Interviewer: The target is bacterial Archease, with this sequence: MSFEFVEDVTSDLAFVARGPTPDAVFRAAGEALLAATLEEPEALREEVRRDLALAEPDLELLLLHYLNELVYLRDAESLLLRADRLDVAAGADARLAAELVGERIDRTRHRLLAEVKAATAHGLHVGRADDGWEARVTLDV

The starting minibinder is: MSFSDLTEEELEELKELLEEVIKYAKESESDYEAKLLAHQYLNMFFKELRILFGENDDLDELREKYYKEGINPENVEEFREEYEEIASQ

Modelled complex:
């Protein structure tokens, strides 16, 4: 299990992503974002590729930037994308390198759910949990 | 497209996003939540610019600079001045 949506009494949508490494947690967070956006994320075709490289002072800023870059590509370029490869390294800085794959939005095939406007700073957390990693994210819908 | 082609609504949206970036950047050294919010609004600001203008060398260079540096109390006035110079063209 990589992510789950959690109940929220506000109009926002929140999820928890888990995995054994920061890589796995970031991948799970990207899948949660896609699942919030597209009814059948498993049917996404791999017709377009984008490379992405990010650096931030910490993992929380890195995750915020990563998820909002995915929203950026959706809104500015009409692309629905998921990570084909994803490397996250935490040292003095936090760094991400991703090969994203997916397709241009096709309203005849894609059933789009809530419009996620942004991943937000509210309640944002990335850290160790038990013997792995956990992220908590609130999406502005 | 140029900034003079924007509607009043589009200009007000950019102004509101810019004001949020500036507000939270000024607080970001003493308040970690403000640091996160400054980055959130900076992302939203550049997203709106990209939607409105498409690829634009000056705006893309501005985005790259402030994503690399981060937005903070020490550079936020320079950011605002650089943006406004681009917007005045």
């Amino acid at each position: 299990m990589s992510f789950e949506f959690v109940e929220d009494v506000t109009s926002d949508l929140a999820f928890v992503a888990r995995g054994p490494t920061p890589d796995a947690v970031f991948r799970a967070a990207g899948e949660a974002l896609l699942a919030a956006t597209l009814e059948e994320p498993e049917a996404l075709r791999e017709e377009v590729r984008r490379d992405l490289a990010l650096a931030e002072p910490d993992l929380e800023l890195l995750l915020l930037h990563y998820l909002n870059e995915l929203v950026y590509l959706r809104d500015a370029e009409s692309l629905l994308l998921r990570a084909d490869r994803l490397d996250v390294a935490a040292g003095a800085d936090a760094r991400l390198a991703a090969e994203l794959v997916g397709e241009r939005i096709d309203r005849t095939r894609h059933r789009l759910l809530a419009e996620v406007k942004a991943a937000t700073a509210h309640g944002l957390h990335v850290g160790r949990a038990d013997d792995g990693w956990e992220a908590r994210v609130t999406l502005d819908v | 497209m140029s900034f003079s082609d924007l509607t009043e609504e589009e200009l007000e949206e950019l102004k509101e996003l810019l004001e949020e970036v500036i507000k939270y950047a000024k607080e970001s050294e003493s308040d970690y939540e403000a640091k996160l919010l400054a980055h959130q609004y900076l992302n939203m600001f550049f997203k709106e610019l990209r939607i409105l203008f498409g690829e634009n060398d000056d705006l893309d260079e501005l985005r790259e600079k402030y994503y690399k540096e981060g937005i903070n109390p020490e550079n936020v006035e320079e950011f605002r001045e650089e943006y406004e110079e681009i917007a005045s063209q």

Designer: All structures and outcomes here are computational, with a model's predictions, not an assay, deciding each verdict.

Interviewer: What does Arg50Trp do to the binder?

Designer: Predicted affinity falls sharply. Arg50, on the binder's second helix, lies against target Tyr72 and Ala76 and forms a salt bridge with Glu77. With tryptophan, no reliable complex emerges, perhaps because the bulky, neutral ring cannot replace that charge pairing.

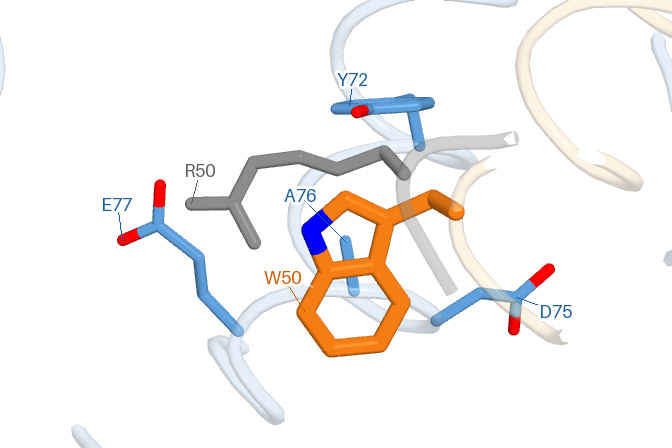
Arg50Trp near target Tyr72, Asp75, Ala76 and Glu77, with the old side chain gray, the new one orange and target residues blue. Only one of the repeated predictions is pictured each time, with dashes for its possible hydrogen bonds; the text follows the consensus of the predictions, so the two can differ.

Interviewer: And Tyr32Lys together with Gln40Leu?

Designer: That mutant is a far poorer predicted binder, and its placement is uncertain. Both sites are on helix 2. Tyr32 hydrogen-bonds to target Asp58 and Glu60, while Gln40 rests on target Thr120 and hydrogen-bonds to the Ala121 backbone. Leucine cannot make that bond, but either mutation could be responsible.

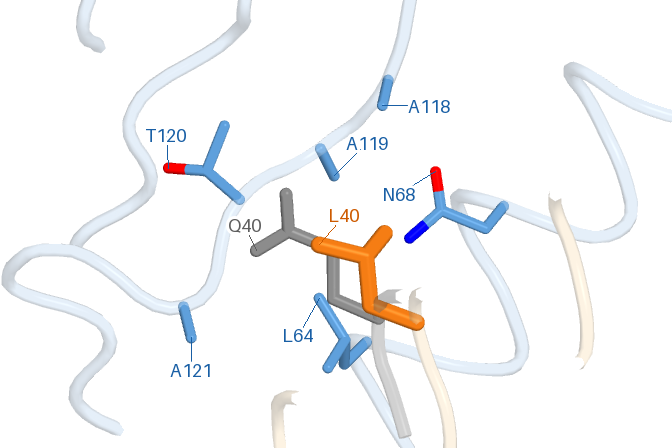
Gln40Leu beside target Ala118, Ala119, Thr120 and Ala121.

Interviewer: How does Leu36Phe fare?

Designer: It underperforms badly in silico. Leu36, also on helix 2, nestles against a nonpolar patch of target Leu61, Leu64 and Ala121. Phenylalanine is hydrophobic too, yet the model finds no convincing arrangement, which suggests that shape matters here.

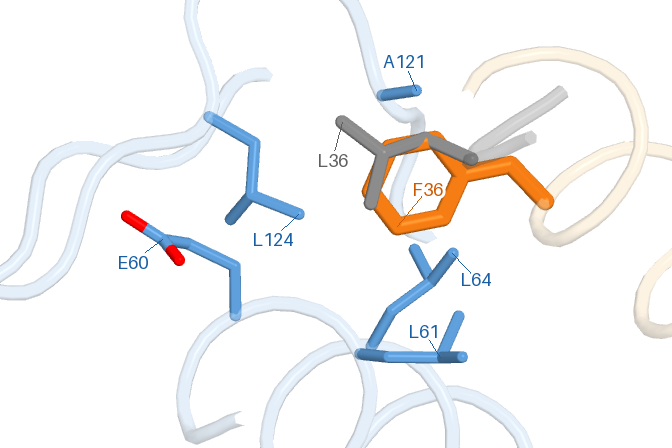
Leu36Phe among target Leu61, Leu64, Ala121 and Leu124.

Interviewer: What about Leu36Met with Arg50Met?

Designer: The pair is predicted to diminish binding greatly, leaving no dependable pose. Methionine replaces the branched leucine at the nonpolar patch and removes the charge facing target Glu77. Their separate effects are unknown.

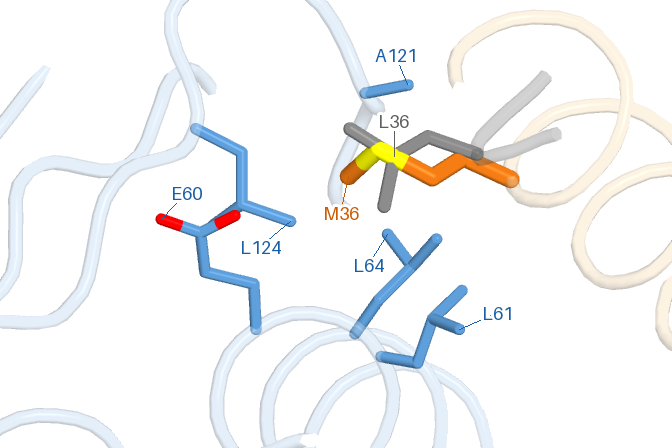
Leu36Met with target Leu61, Leu64 and Ala121.

Interviewer: Suppose Arg50Glu reverses the charge?

Designer: Predicted affinity drops steeply, and the binder has no clear placement. A negative side chain replaces the salt-bridge partner of target Glu77, so repulsion is plausible. Since tryptophan also fares poorly, losing arginine may be enough.

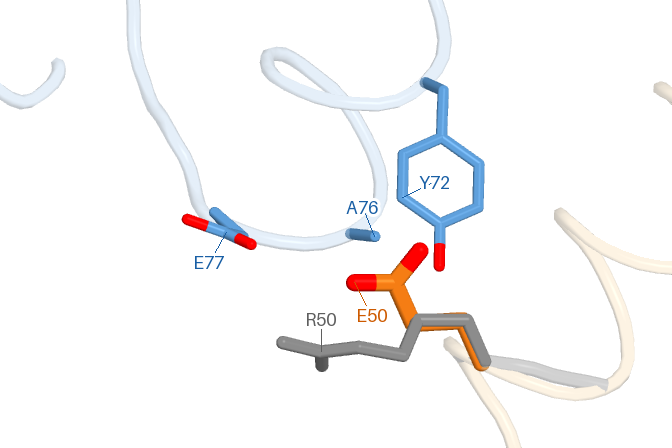
Arg50Glu laid onto the baseline pose, near target Tyr72, Ala76 and Glu77.

Interviewer: What happens with Arg63Phe?

Designer: It is predicted to be very harmful. From helix 3, Arg63 forms a salt bridge with target Glu69 and leans on Tyr72. The mutant cannot be docked with confidence. Phenylalanine could in principle contact the tyrosine, so the missing charge is the likelier cause.

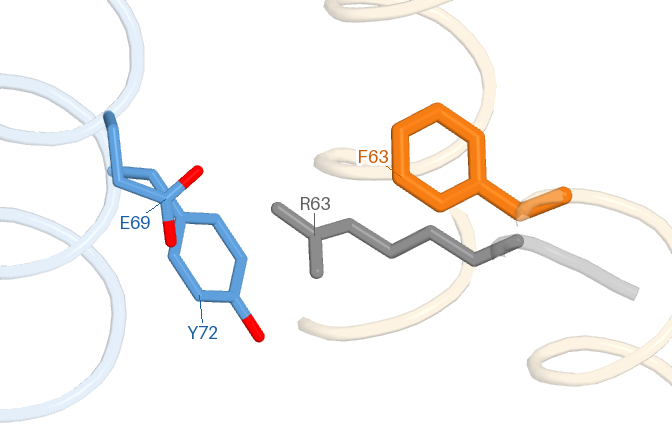
Arg63Phe beside target Glu69 and Tyr72.

Interviewer: And combining Gln40Val with Lys47Leu?

Designer: This is a much poorer predicted binder, without a settled pose. Lys47, on helix 2, lies along target Tyr72, pairs with Asp75 and hydrogen-bonds to the Lys117 backbone. Nonpolar replacements can supply neither these polar links nor the backbone bond of binder Gln40, though I cannot divide the blame.

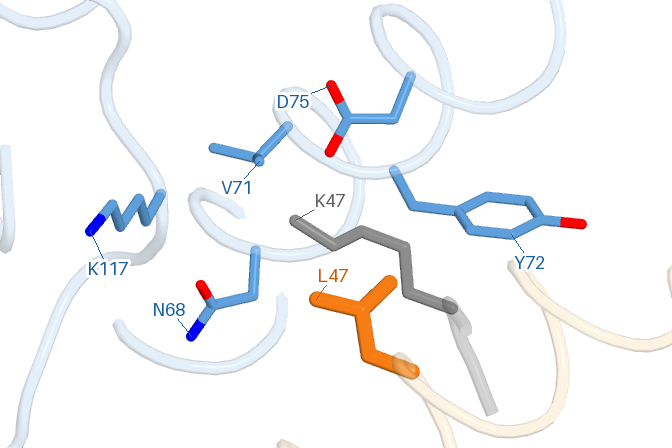
Lys47Leu near target Tyr72, Asp75 and Lys117.

Interviewer: What does Gln40Met do alone?

Designer: Predicted affinity falls a long way. Methionine still touches target Thr120, but the hydrogen bond to the Ala121 backbone disappears. Binder Asn43 gains one to the backbone of target Asn68, apparently without compensating. I infer that glutamine's amide matters more than its length.

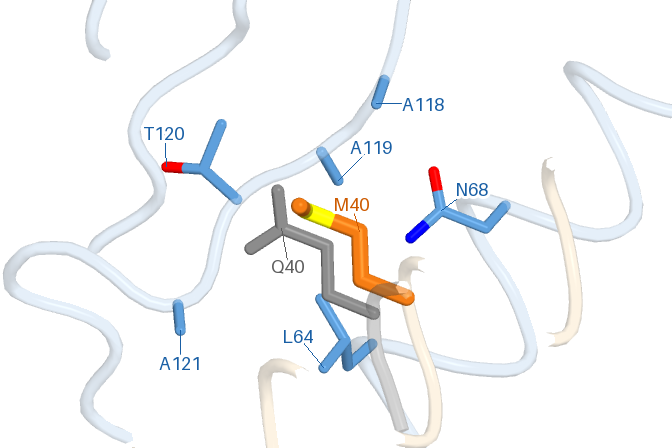
Gln40Met beside target Thr120 and Ala121.

Interviewer: How about Ile51Val?

Designer: It outperforms the baseline in silico and is carried forward. This helix 2 position contacts target Asp75 both before and after the mutation. Valine is one carbon smaller, but the contacts do not explain the gain.

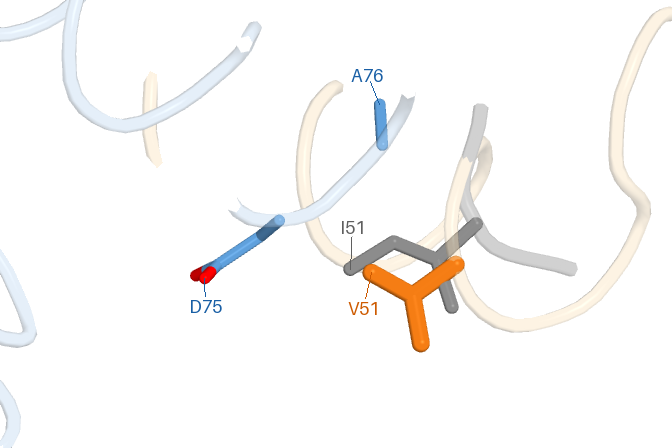
Ile51Val next to target Asp75 and Ala76.

Interviewer: On that new baseline, what does His39Phe do?

Designer: It is predicted to diminish binding. His39, on helix 2, hydrogen-bonds to target Glu56 and touches Leu61 and His65. Phenylalanine adds contact with target Leu64 but cannot keep the bond, and binder Leu36 loses touch with target Glu60. Extra nonpolar contact seems a poor trade here.

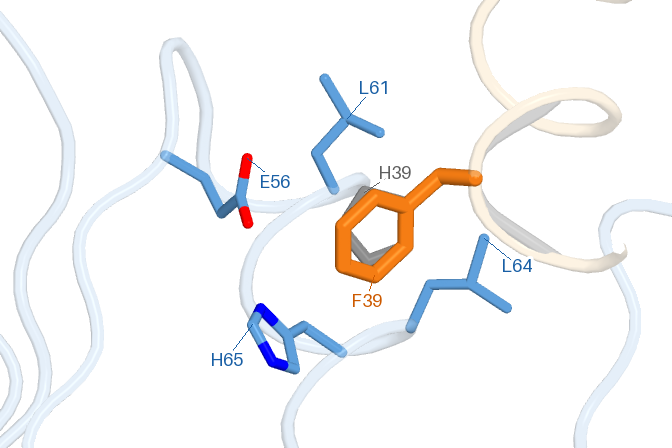
His39Phe among target Glu56, Leu61, Leu64 and His65.

Interviewer: And Phe46Met?

Designer: The mutant underperforms severely in silico, with no trustworthy complex. Phe46, on helix 2, only grazes target Tyr72, so its interface contacts do not account for this.

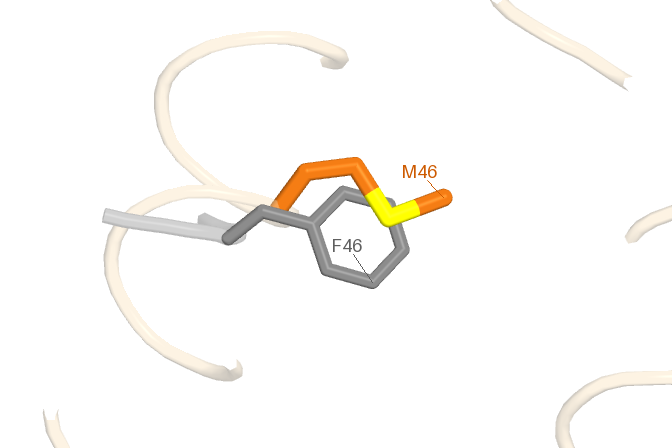
Phe46Met, with no target residue close enough to draw.

Interviewer: What comes of Glu33Thr plus Arg63Tyr?

Designer: Predicted affinity plunges, and the pose becomes uncertain. Glu33, on helix 2, has no stable target contact, whereas Arg63 pairs with target Glu69. Losing that salt bridge is the likelier cause, as with Arg63Phe, though the mutations are not separated.

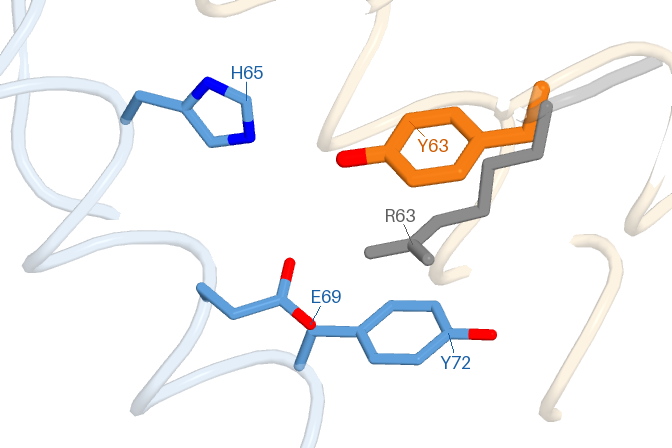
Arg63Tyr laid onto the baseline pose, near target His65, Glu69 and Tyr72.

Interviewer: And Leu36Met with Arg63His?

Designer: Together they are predicted to be very harmful, and the binder again lacks a reliable placement. Histidine is shorter than arginine and mostly neutral, an unlikely partner for target Glu69. Methionine may also disturb the fit against target Glu60, Leu61 and Leu64, but it is never tried alone.

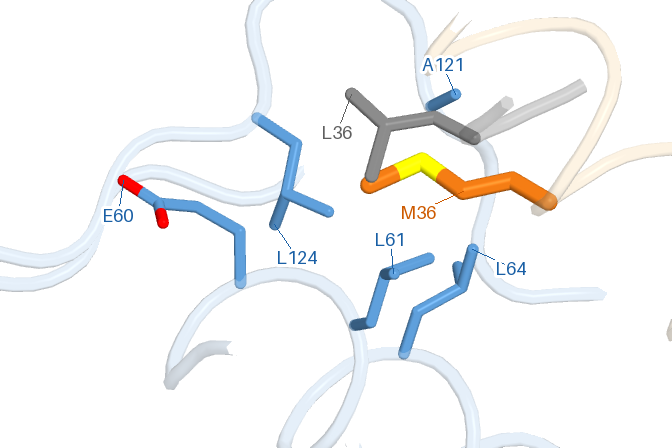
Leu36Met near target Glu60, Leu61 and Leu64.

Interviewer: Tyr32Phe removes just a hydroxyl. What follows?

Designer: A large fall in predicted affinity. The ring stays against target Asp58 and also touches Glu60, but the hydrogen bonds to both are gone. That points to the hydroxyl as the valuable part at this acidic loop and helix start.

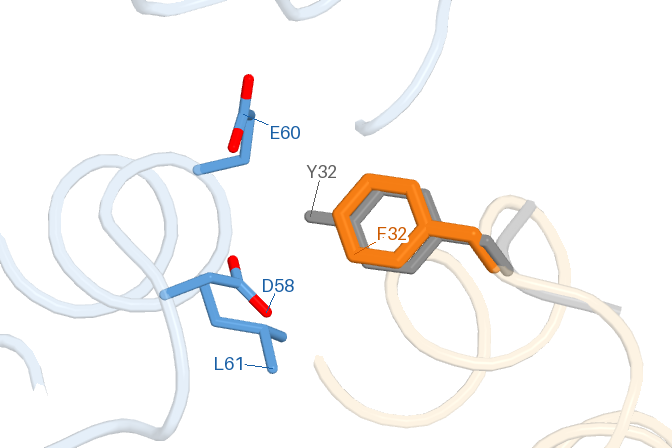
Tyr32Phe beside target Asp58, Glu60 and Leu61.

Interviewer: What about Arg50Tyr with Tyr67Ser?

Designer: That makes a far poorer predicted binder. Tyr50 keeps arginine's contacts with target Tyr72 and Ala76, but has no positive charge. On helix 3, Tyr67 rests against target His65, which serine hardly reaches. Binder Leu36, Met44 and Val51 also lose contact with target Glu60, Ala118 and Asp75, respectively. Either mutation could drive this wider loosening.

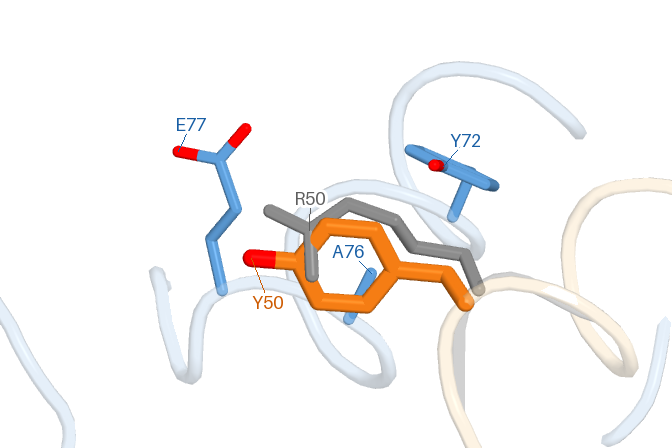
Arg50Tyr near target Tyr72, Ala76 and Glu77.

Interviewer: And Lys15Glu with Tyr67Phe?

Designer: The pair is predicted to boost binding, and both mutations join the baseline. Position 15, on helix 1, has no lasting target contact either way. Phe67 sits against target His65 as tyrosine does, so that hydroxyl appears dispensable. The contacts show neither why the prediction improves nor which mutation is responsible.

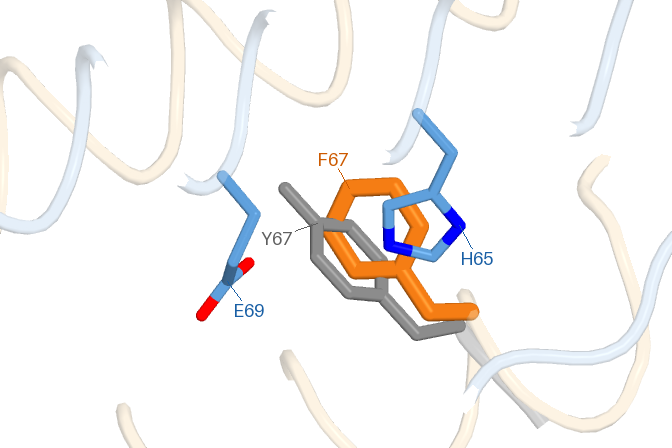
Tyr67Phe beside target His65 and Glu69.

Interviewer: How does Lys35Ile with Phe46Met compare?

Designer: It is predicted to be harmless but no better, so the baseline stays. On helix 2, Ile35 touches target Leu61 as lysine does, and Met46 still only brushes target Tyr72. Phe46Met alone is very damaging in the earlier prediction, so its effect seems to depend on the surrounding sequence, for reasons the contacts do not reveal.

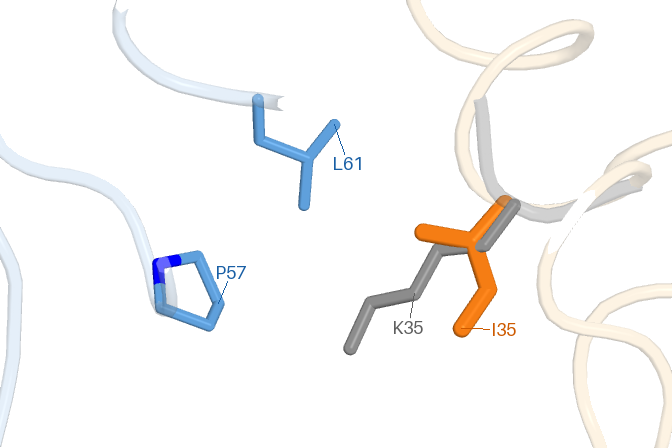
Lys35Ile near target Pro57 and Leu61.

Interviewer: What does Glu33Gln with His39Phe give?

Designer: It underperforms heavily in silico. Gln33 gains a hydrogen bond to the backbone of target Ala121, but Phe39, though touching target Leu61 and Leu64, loses the Glu56 bond and the His65 contact. Binder Leu36, Met44 and Val51 shed contacts too. This fits the earlier His39Phe result, although Gln33 may contribute.

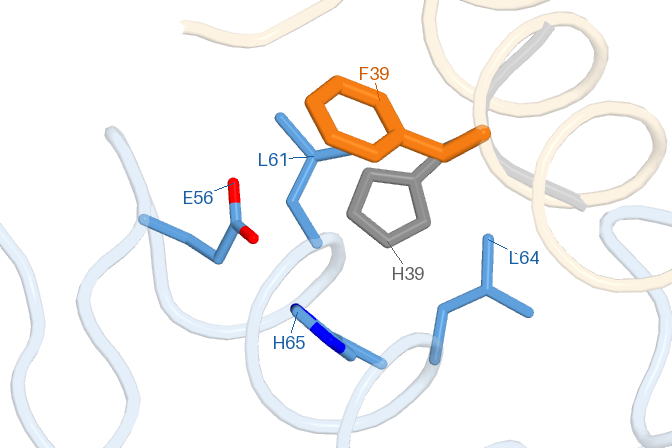
His39Phe with target Glu56, Leu61, Leu64 and His65.

Interviewer: Which design comes out best overall?

Designer: The one carrying Lys15Glu, Ile51Val and Tyr67Phe. It is a far better predicted binder than the starting design, and its interface is modelled with confidence.

Its sequence is: MSFSDLTEEELEELEELLEEVIKYAKESESDYEAKLLAHQYLNMFFKELRVLFGENDDLDELREKYFKEGINPENVEEFREEYEEIASQ

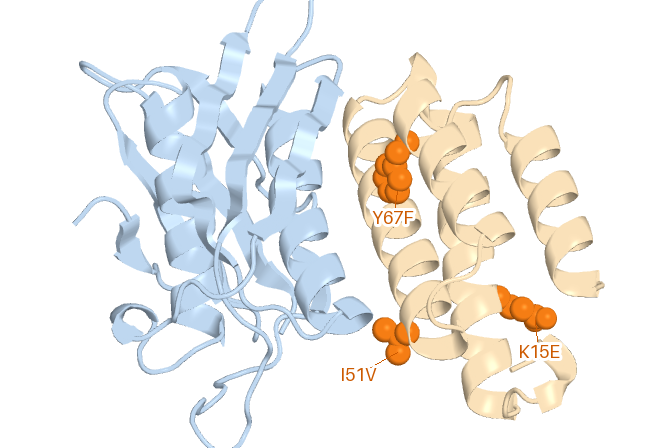
The final complex, with the target pale blue, the binder pale orange and side chains that differ from the start as orange spheres.

Interviewer: So what does this target want from a binder?

Designer: The predictions favor a second helix, supported by the third, that meets a largely acidic surface with positive charges and hydrogen-bond donors. That means binder Arg50 facing target Glu77, Arg63 facing Glu69 and Lys47 facing Asp75, although the lysine is only changed in a double mutant. They also favor the binder's Tyr32 hydroxyl for target Asp58 and Glu60, its His39 for Glu56, and its Gln40 amide for the Ala121 backbone.

Among nonpolar contacts, the models prefer binder Leu36 against target Leu61, Leu64 and Ala121, and valine over isoleucine at binder position 51. An aromatic ring at binder position 67 appears to suit target His65, while position 35 seems more tolerant.

The predictions argue against enlarging Leu36 to phenylalanine, removing or reversing the positive charges at 47, 50 and 63, and trading the binder's hydrogen-bonding side chains for hydrophobic ones, even when the replacement still touches the target.